Designing a minibinder for a YCII-related domain protein

The target is a YCII-related domain-containing protein from Intrasporangiaceae.

Target sequence: MSTDRPPGAPARFDVRTVVYLRRGTNPPDLPEDESTALHHAHLAHLADLANRGIIVANGPLLDKSDETIRGMSIWSVDPVEARRLAEQDPAVRAGRFRVDVARWAVASGRIAFPEHAGPVGSEVAFEDL

Starting binder sequence: MLEELRKILKEAKKEAEKSDNVEEVIEEAKEKLEEKIEELAKEEGIDVKNLNLIVVVAKYKKGNKEIIPVVFIIRDKKNGKNTVLIIAIVKR

Predicted starting complex, target first:
């Protein structure tokens, strides 16, 4: 346990579950119509989770240096549950995408989420990181 | 060989679009695929015990239509590779 906090370090953090969507390691090679159908199934999965308040923010990452990254989302459930639900995504199950799940600790009060998005993460002290 | 599987699914899509019980049609299509996959695996010397057929069903609306994508995944458990086939059932 540290008795000293670095100068300027936040006293508290809001903790959110983050899911990165990445290109699959062996993505299926699909005809155009099937590829479009898979993408729409993927979007429907995300929309369902968003409507249930489980995904609270979602979008593509732009201008990233790691070309395998497709997007990022912030979830209201813990990482274990988030991985379970994300792995039910048809595109993940088919191998088009894979997911990385992490917790993101951001200085408390720096990010606000829409009030209608449902439950949002947790909060921890710097010392509990 | 994929063309034979796609033919089964194309017929299933047509049947499902006329049916009041899409789930039953999808289950029948899964059974037909399993039989055909076993047949094709034997022809190619693939041990069918290493193959797993996974069916994932989604649903969304586009305009006044309901779209039901059905994703059929043939996973080779030995090497982790997927062969994937999709149909999109359109209900009006």
């Amino acid at each position: 346990m540290s008795t000293d906090r670095p100068p300027g370090a936040p006293a508290r953090f809001d903790v959110r579950t983050v899911v990165y969507l990445r290109r699959g390691t062996n993505p299926p090679d699909l005809p155009e119509d099937e590829s479009t159908a898979l993408h729409h199934a993927h979007l429907a999965h995300l929309a369902d989770l968003a409507n249930r308040g489980i995904i609270v923010a979602n979008g593509p990452l732009l201008d990233k240096s790691d070309e395998t990254i497709r997007g990022m989302s912030i979830w209201s459930v813990d990482p274990v549950e988030a991985r379970r639900l994300a792995e039910q995504d048809p595109a993940v199950r088919a191998g088009r995408f894979r997911v990385d799940v992490a917790r993101w600790a951001v200085a408390s009060g720096r990010i606000a989420f829409p009030e209608h998005a449902g439950p949002v993460g947790s909060e921890v002290a710097f010392e509990d990181l | 060989m994929l063309e034979e599987l796609r033919k089964i699914l194309k017929e299933a899509k047509k049947e499902a679009e006329k049916s009041d019980n899409v789930e039953e049609v999808i289950e029948e299509a899964k059974e037909k695929l399993e039989e055909k996959i076993e047949e094709l695996a034997k022809e190619e010397g693939i041990d069918v015990k290493n193959l797993n057929l996974i069916v994932v069903v989604a649903k969304y609306k586009k305009g006044n239509k309901e779209i039901i994508p059905v994703v059929f995944i043939i996973r080779d458990k030995k090497n982790g590779k997927n062969t994937v086939l999709i149909i999109a059932i359109v209900k009006r």

All structures and outcomes here are computed, not measured, and real binding may differ.

1. With I73L, N82Y and L85F, the binder's predicted hold is far looser than the parent sequence's. Originally, I73 on strand 3 rests against target R93 and A94, N82 on strand 4 hydrogen-bonds to their backbone, and neighboring L85 grazes target E34. The variant has no reliable docked arrangement, so no single replacement can be blamed.

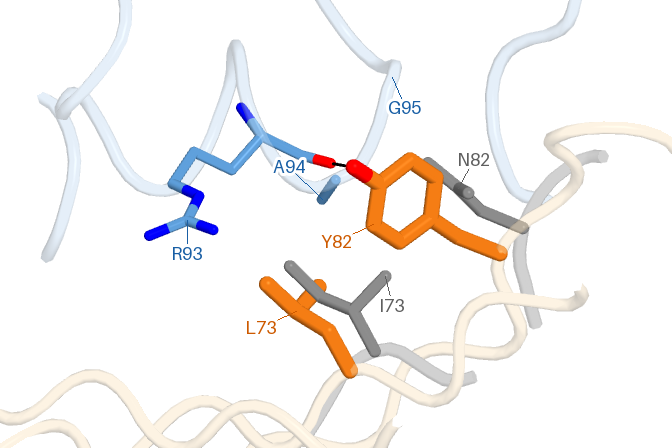
N82Y and I73L near target R93, A94 and G95, with old side chains gray, new ones orange and target residues blue. In every panel, a dashed line is a polar contact in that particular model; the text follows the consensus of the predictions, so the two can differ.

2. The complex carrying V56I and I86M is predicted to bind much less tightly than the parent's. V56 on strand 1 meets target P90 and R93, while I86 on strand 4 lies against target E34, A37 and L38 and makes a backbone hydrogen bond to E34. With both enlarged, the binder's placement becomes uncertain.

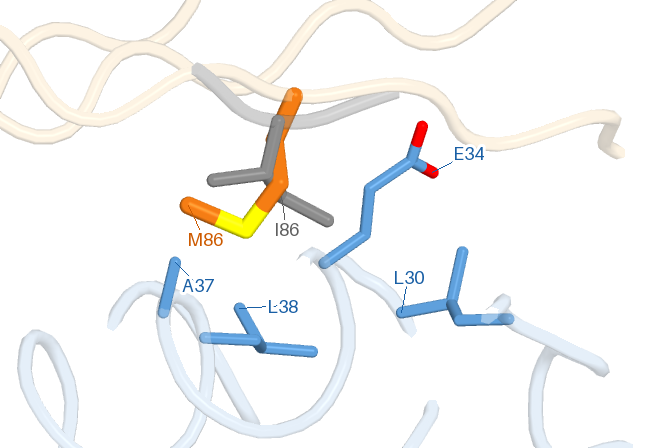
I86M with target L30, E34, A37 and L38.

3. For predicted binding, Y60F with I73E is harmful. On strand 2, phenylalanine lacks the hydroxyl of Y60, and the hydrogen bond to target H40 disappears. E73 forms a salt bridge with target R93 but leaves A94, and binder V71 loses target L38. The new charge pair apparently cannot repay these losses.

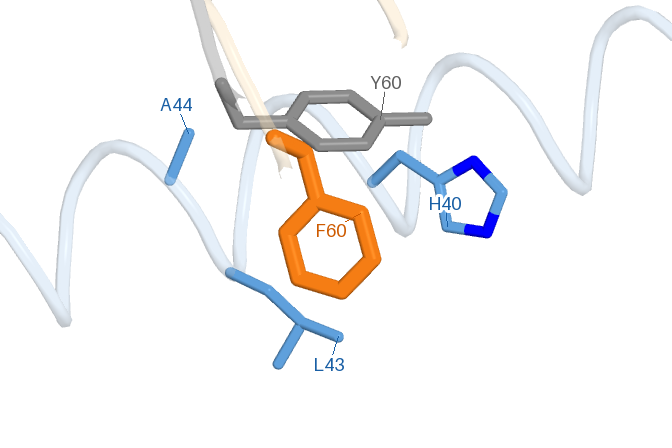
Y60F with target H40, L43 and A44.

4. L85N loosens the modelled hold relative to the parent sequence. Both side chains only brush target E34, but binder R6, on helix 1, loses contact with target P31. The effect may be indirect, since asparagine suits a strand less well than leucine.

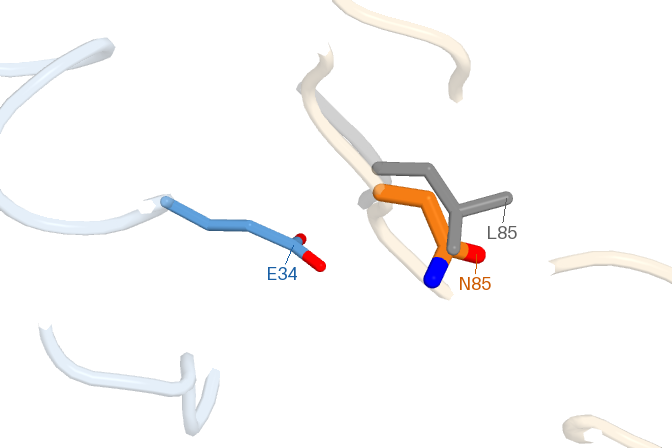
L85N with target E34.

5. The complex with R6L, R75K and N82W is expected to bind far less tightly, and no dependable arrangement emerges. Leucine cannot reproduce the salt bridge from R6 to target E34, and tryptophan is much bulkier than N82. Either could matter more than replacing R75, on strand 3, which hardly reaches target R93.

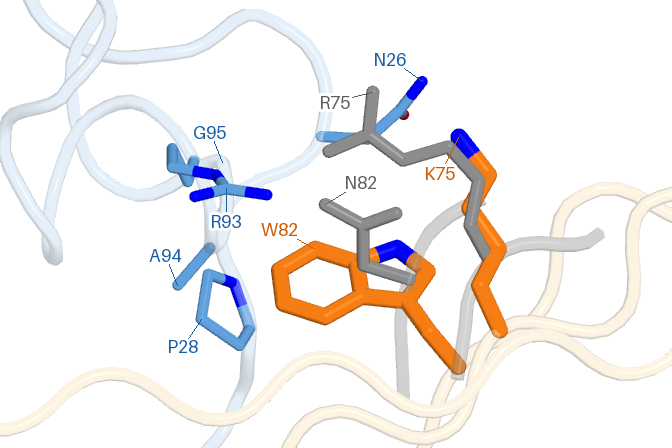
N82W and R75K with target N26, P28, R93, A94 and G95.

6. Together, K59N, L85K and A88R harm predicted binding. Loop position 59 and strand 4 position 88 remain marginal to target A44 and A37, respectively. K85 gains a salt bridge to target E34, while binder R6 loses its own, along with its contact with target P31. The lysine may simply compete for an acid that already has a partner.

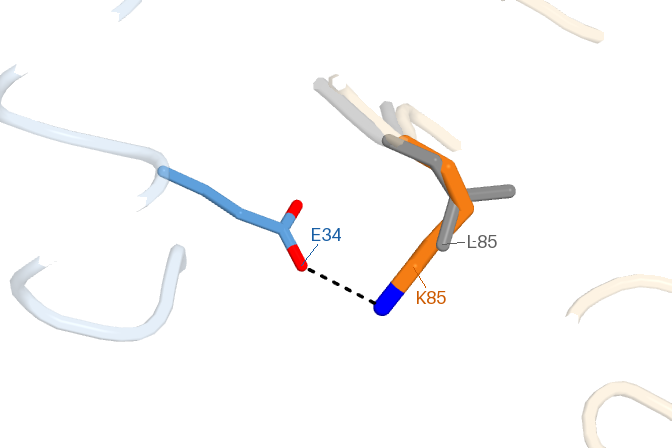
L85K with target E34.

7. I86F leaves the predicted hold far looser than the parent's, with no trustworthy placement of the binder. Isoleucine here fits against the target helix bearing E34, A37 and L38. A rigid aromatic ring probably needs more room than this site offers.

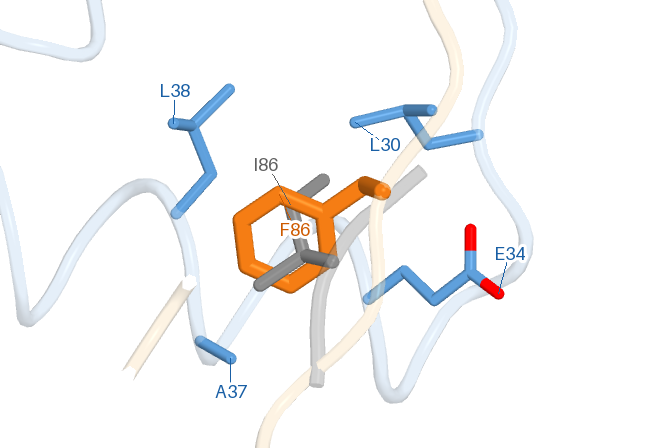
I86F with target L30, E34, A37 and L38.

8. The A58G complex binds less tightly than the parent's in the prediction. The light touch of this loop residue on target A41 fades, and binder I86 loses target A37. Removing the methyl group may both shrink the nonpolar surface and make the loop more flexible.

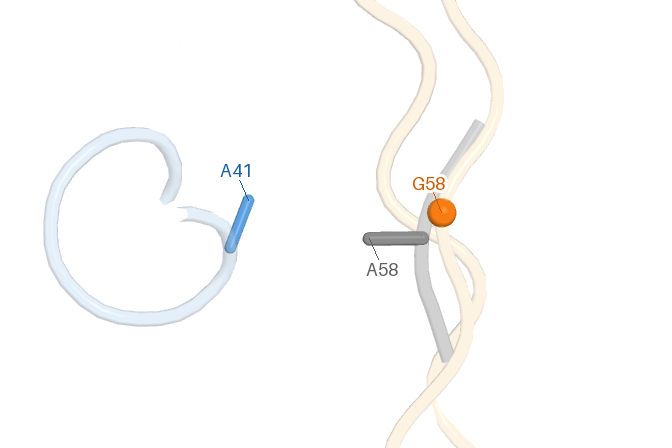
A58G with target A41.

9. Y60M with I73D is very harmful to predicted binding, leaving the docking unresolved. Methionine removes the ring that lies against target H40 and A44, and aspartate puts a short, charged group beside target A94. As in round 3, the two positions change together, so their costs cannot be separated.

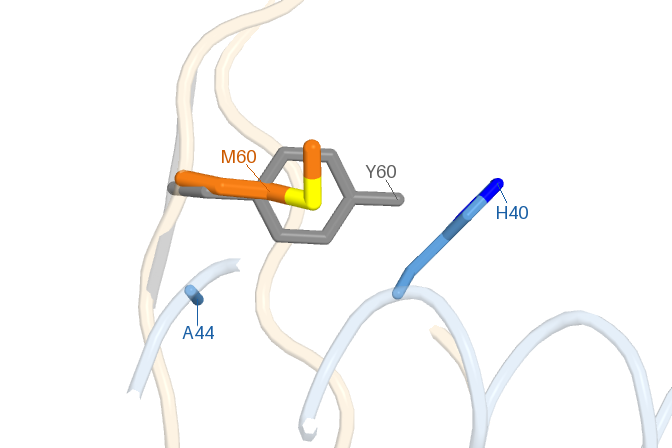
Y60M with target H40 and A44.

10. With V56A, L85A and I86M, the computed hold is much looser than the parent's. The smaller A56 keeps target P90 but loses R93, which binder I54 now meets, and A85 remains peripheral. M86 retains the side-chain contacts of isoleucine without the backbone hydrogen bond to target E34, suggesting that the strand sits less well.

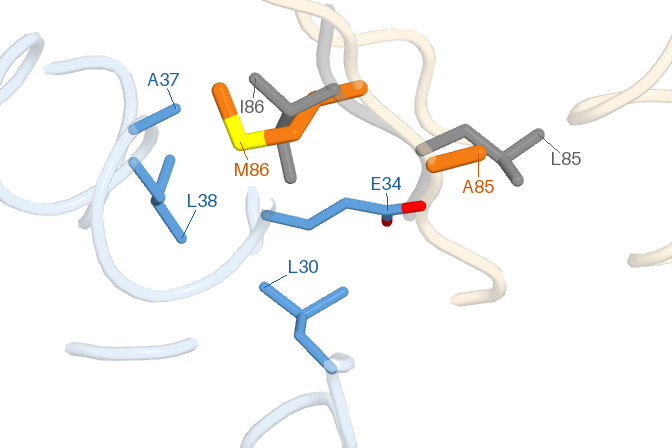
I86M and L85A with target L30, E34, A37 and L38.

11. The complex with I73E and I86F is predicted to bind far less tightly, and the binder settles in a different position. E73 again pairs with target R93, while F86 reaches target L30 but gives up E34 and the backbone hydrogen bond. Binder V56 and V71 lose their target contacts, consistent with the ring crowding the interface.

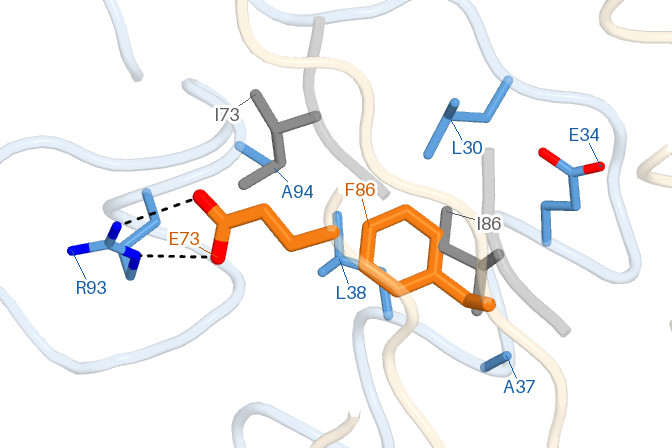
I86F and I73E with target L30, E34, A37, L38, R93 and A94.

12. V56Y with V84K is severely harmful to predicted binding, and no convincing complex forms. V84 on strand 4 normally nestles among target P28, L30 and A94, a nonpolar setting poorly suited to lysine. Tyrosine might also crowd target P90 and R93.

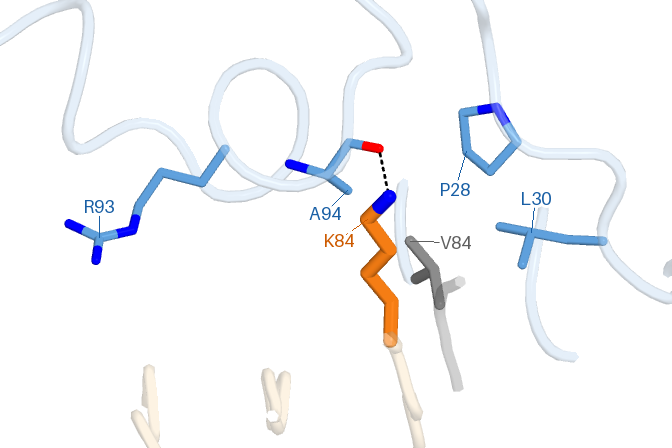
V84K with target P28, L30, R93 and A94.

13. P69M loosens the predicted hold. On strand 3, methionine extends the contact with target A41 to A37 and L38. However, binder V71 loses L38, and the hydrogen bonds from binder I86 to target E34 and binder N82 to target A94 vanish. The longer side chain seems to displace its neighbors.

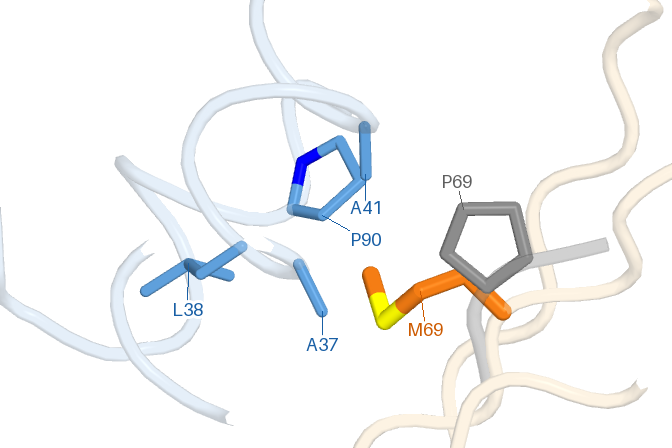
P69M with target A37, L38, A41 and P90.

14. The A88Q complex is predicted to bind more tightly than the parent's. Glutamine, like alanine, only skims target A37, and binder V71 and I86 lose target L38 and A37, respectively, so the contacts do not explain the gain. A88Q is carried forward into the parent sequence.

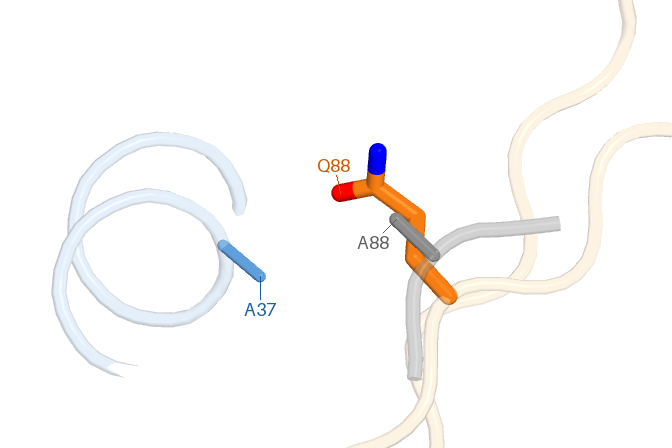
A88Q with target A37.

15. For predicted binding, I67F with I86V is beneficial. On strand 3, F67 just reaches target H40, where isoleucine had no lasting contact. V86 keeps the backbone hydrogen bond to target E34 and recovers A37, while binder V71 and A58 settle against target L38 and A41. The smaller valine may allow a closer approach, although its effect is not isolated. Both replacements are kept.

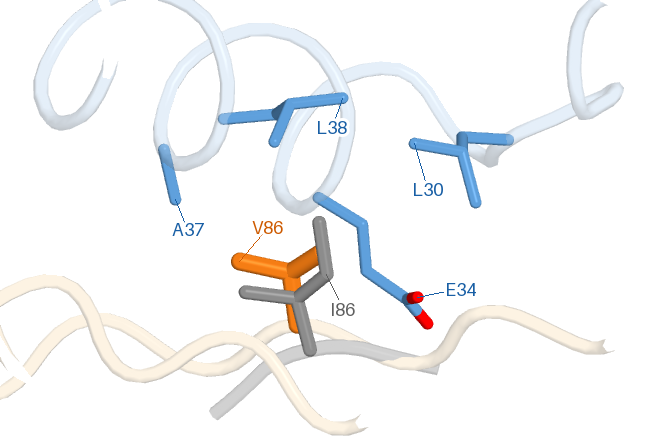
I86V with target L30, E34, A37 and L38.

16. P69K makes the modelled hold far looser than that of the updated parent sequence. Lysine keeps the contacts proline now makes with target A37, H40 and A41 and adds a hydrogen bond to H40. Yet binder Y60, V86 and Q88 lose target H40, L38 and A37, respectively. As with methionine, a long side chain appears to disturb the surrounding fit.

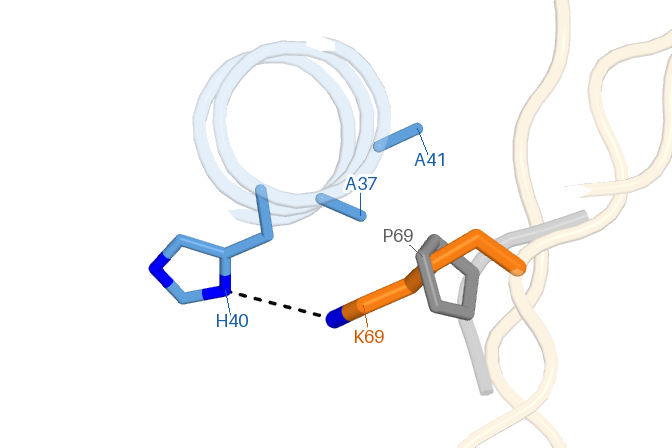
P69K with target A37, H40 and A41.

17. The complex with V56I, A58M and I87M is expected to bind more tightly than the parent's. I56 keeps target P90 and R93, and M87, on strand 4, has no persistent target contact. M58 reaches beyond target A41 to A44, H45 and P90, plausibly filling space that alanine left empty, though it is not tested alone. All three replacements pass into the parent sequence.

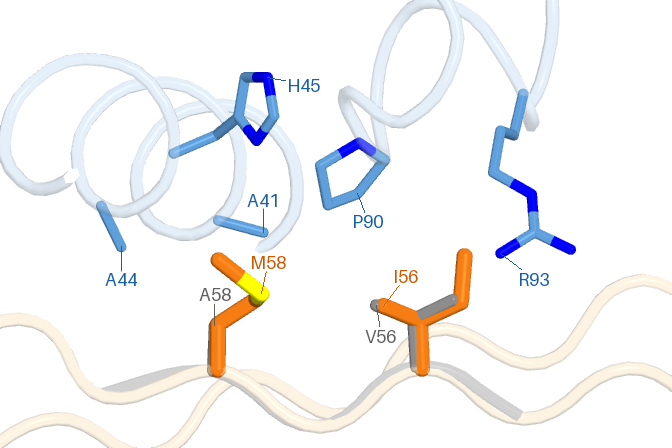
A58M and V56I with target A41, A44, H45, P90 and R93.

18. K59M with V71N is very harmful to predicted binding. M59 loses a faint contact with target A44. N71 trades nonpolar contact with target L38 for a hydrogen bond to the backbone of target P90, and binder I56, Y60 and F67 each lose some packing. A polar amide probably suits this hydrophobic spot poorly.

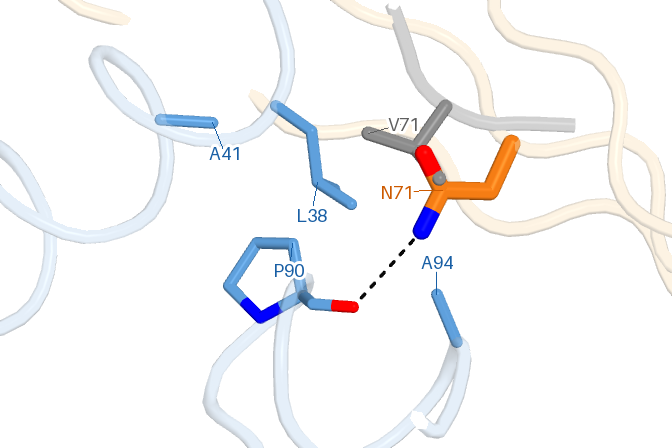
V71N with target L38, A41, P90 and A94.

19. With I54Y and N82K, the predicted hold is about the same as the parent's. Position 54, on strand 1, stays at the fringe of target R93. K82 hydrogen-bonds to the R93 backbone, which N82 now scarcely reaches, without evident net benefit. Neither replacement is kept.

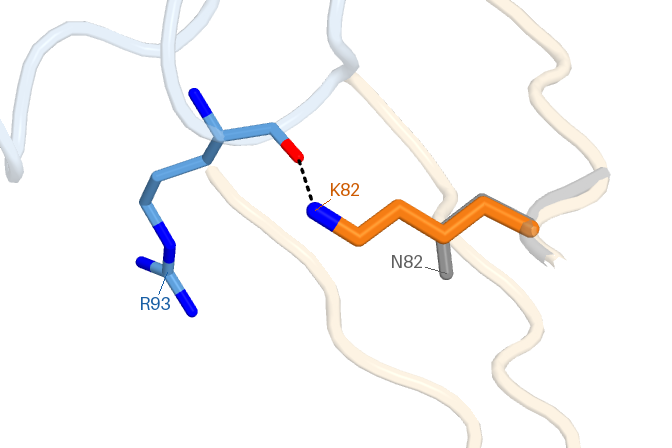
N82K with target R93.

The best design comes from round 17. It carries V56I, A58M, I67F, I86V, I87M and A88Q, and is predicted to bind far better than the starting binder, with a confidently modelled interface.

Final binder sequence: MLEELRKILKEAKKEAEKSDNVEEVIEEAKEKLEEKIEELAKEEGIDVKNLNLIVIVMKYKKGNKEFIPVVFIIRDKKNGKNTVLVMQIVKR

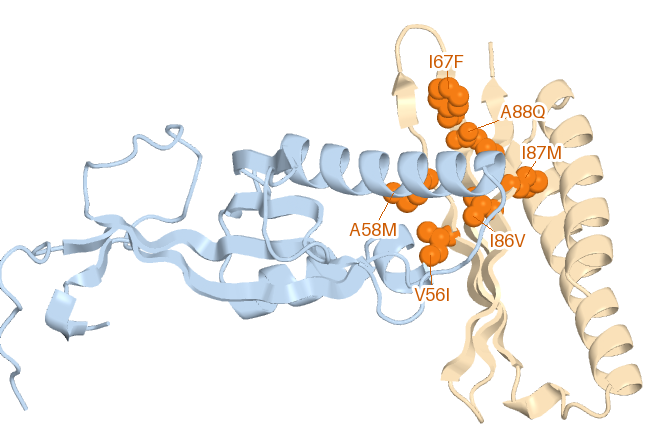
The final complex, with the target pale blue, the binder pale orange and side chains that differ from the start as orange spheres.

The predictions favor a largely nonpolar binder face with closely matched side-chain sizes. Against target E34, A37 and L38, they favor a compact, branched residue at binder position 86 that preserves the backbone hydrogen bond, flanked by P69 and V71. Binder V84 covers target P28, L30 and A94, while I56 and I73 supply aliphatic surface near target R93. Position 58 has room for a methionine reaching target H45 and P90. Around target H40, the favored design places aromatic Y60 and F67 and a hydrogen-bonding Q88, while binder R6 supplies the salt bridge to target E34.

The predictions disfavor phenylalanine at binder position 86, long side chains at 69, glycine at 58 and asparagine at 85. Variants with methionine at 86, or polar or charged residues at 71, 73 or 84, also fare poorly, though always alongside other replacements. A new salt bridge or hydrogen bond is not expected to help when it costs the packing around it.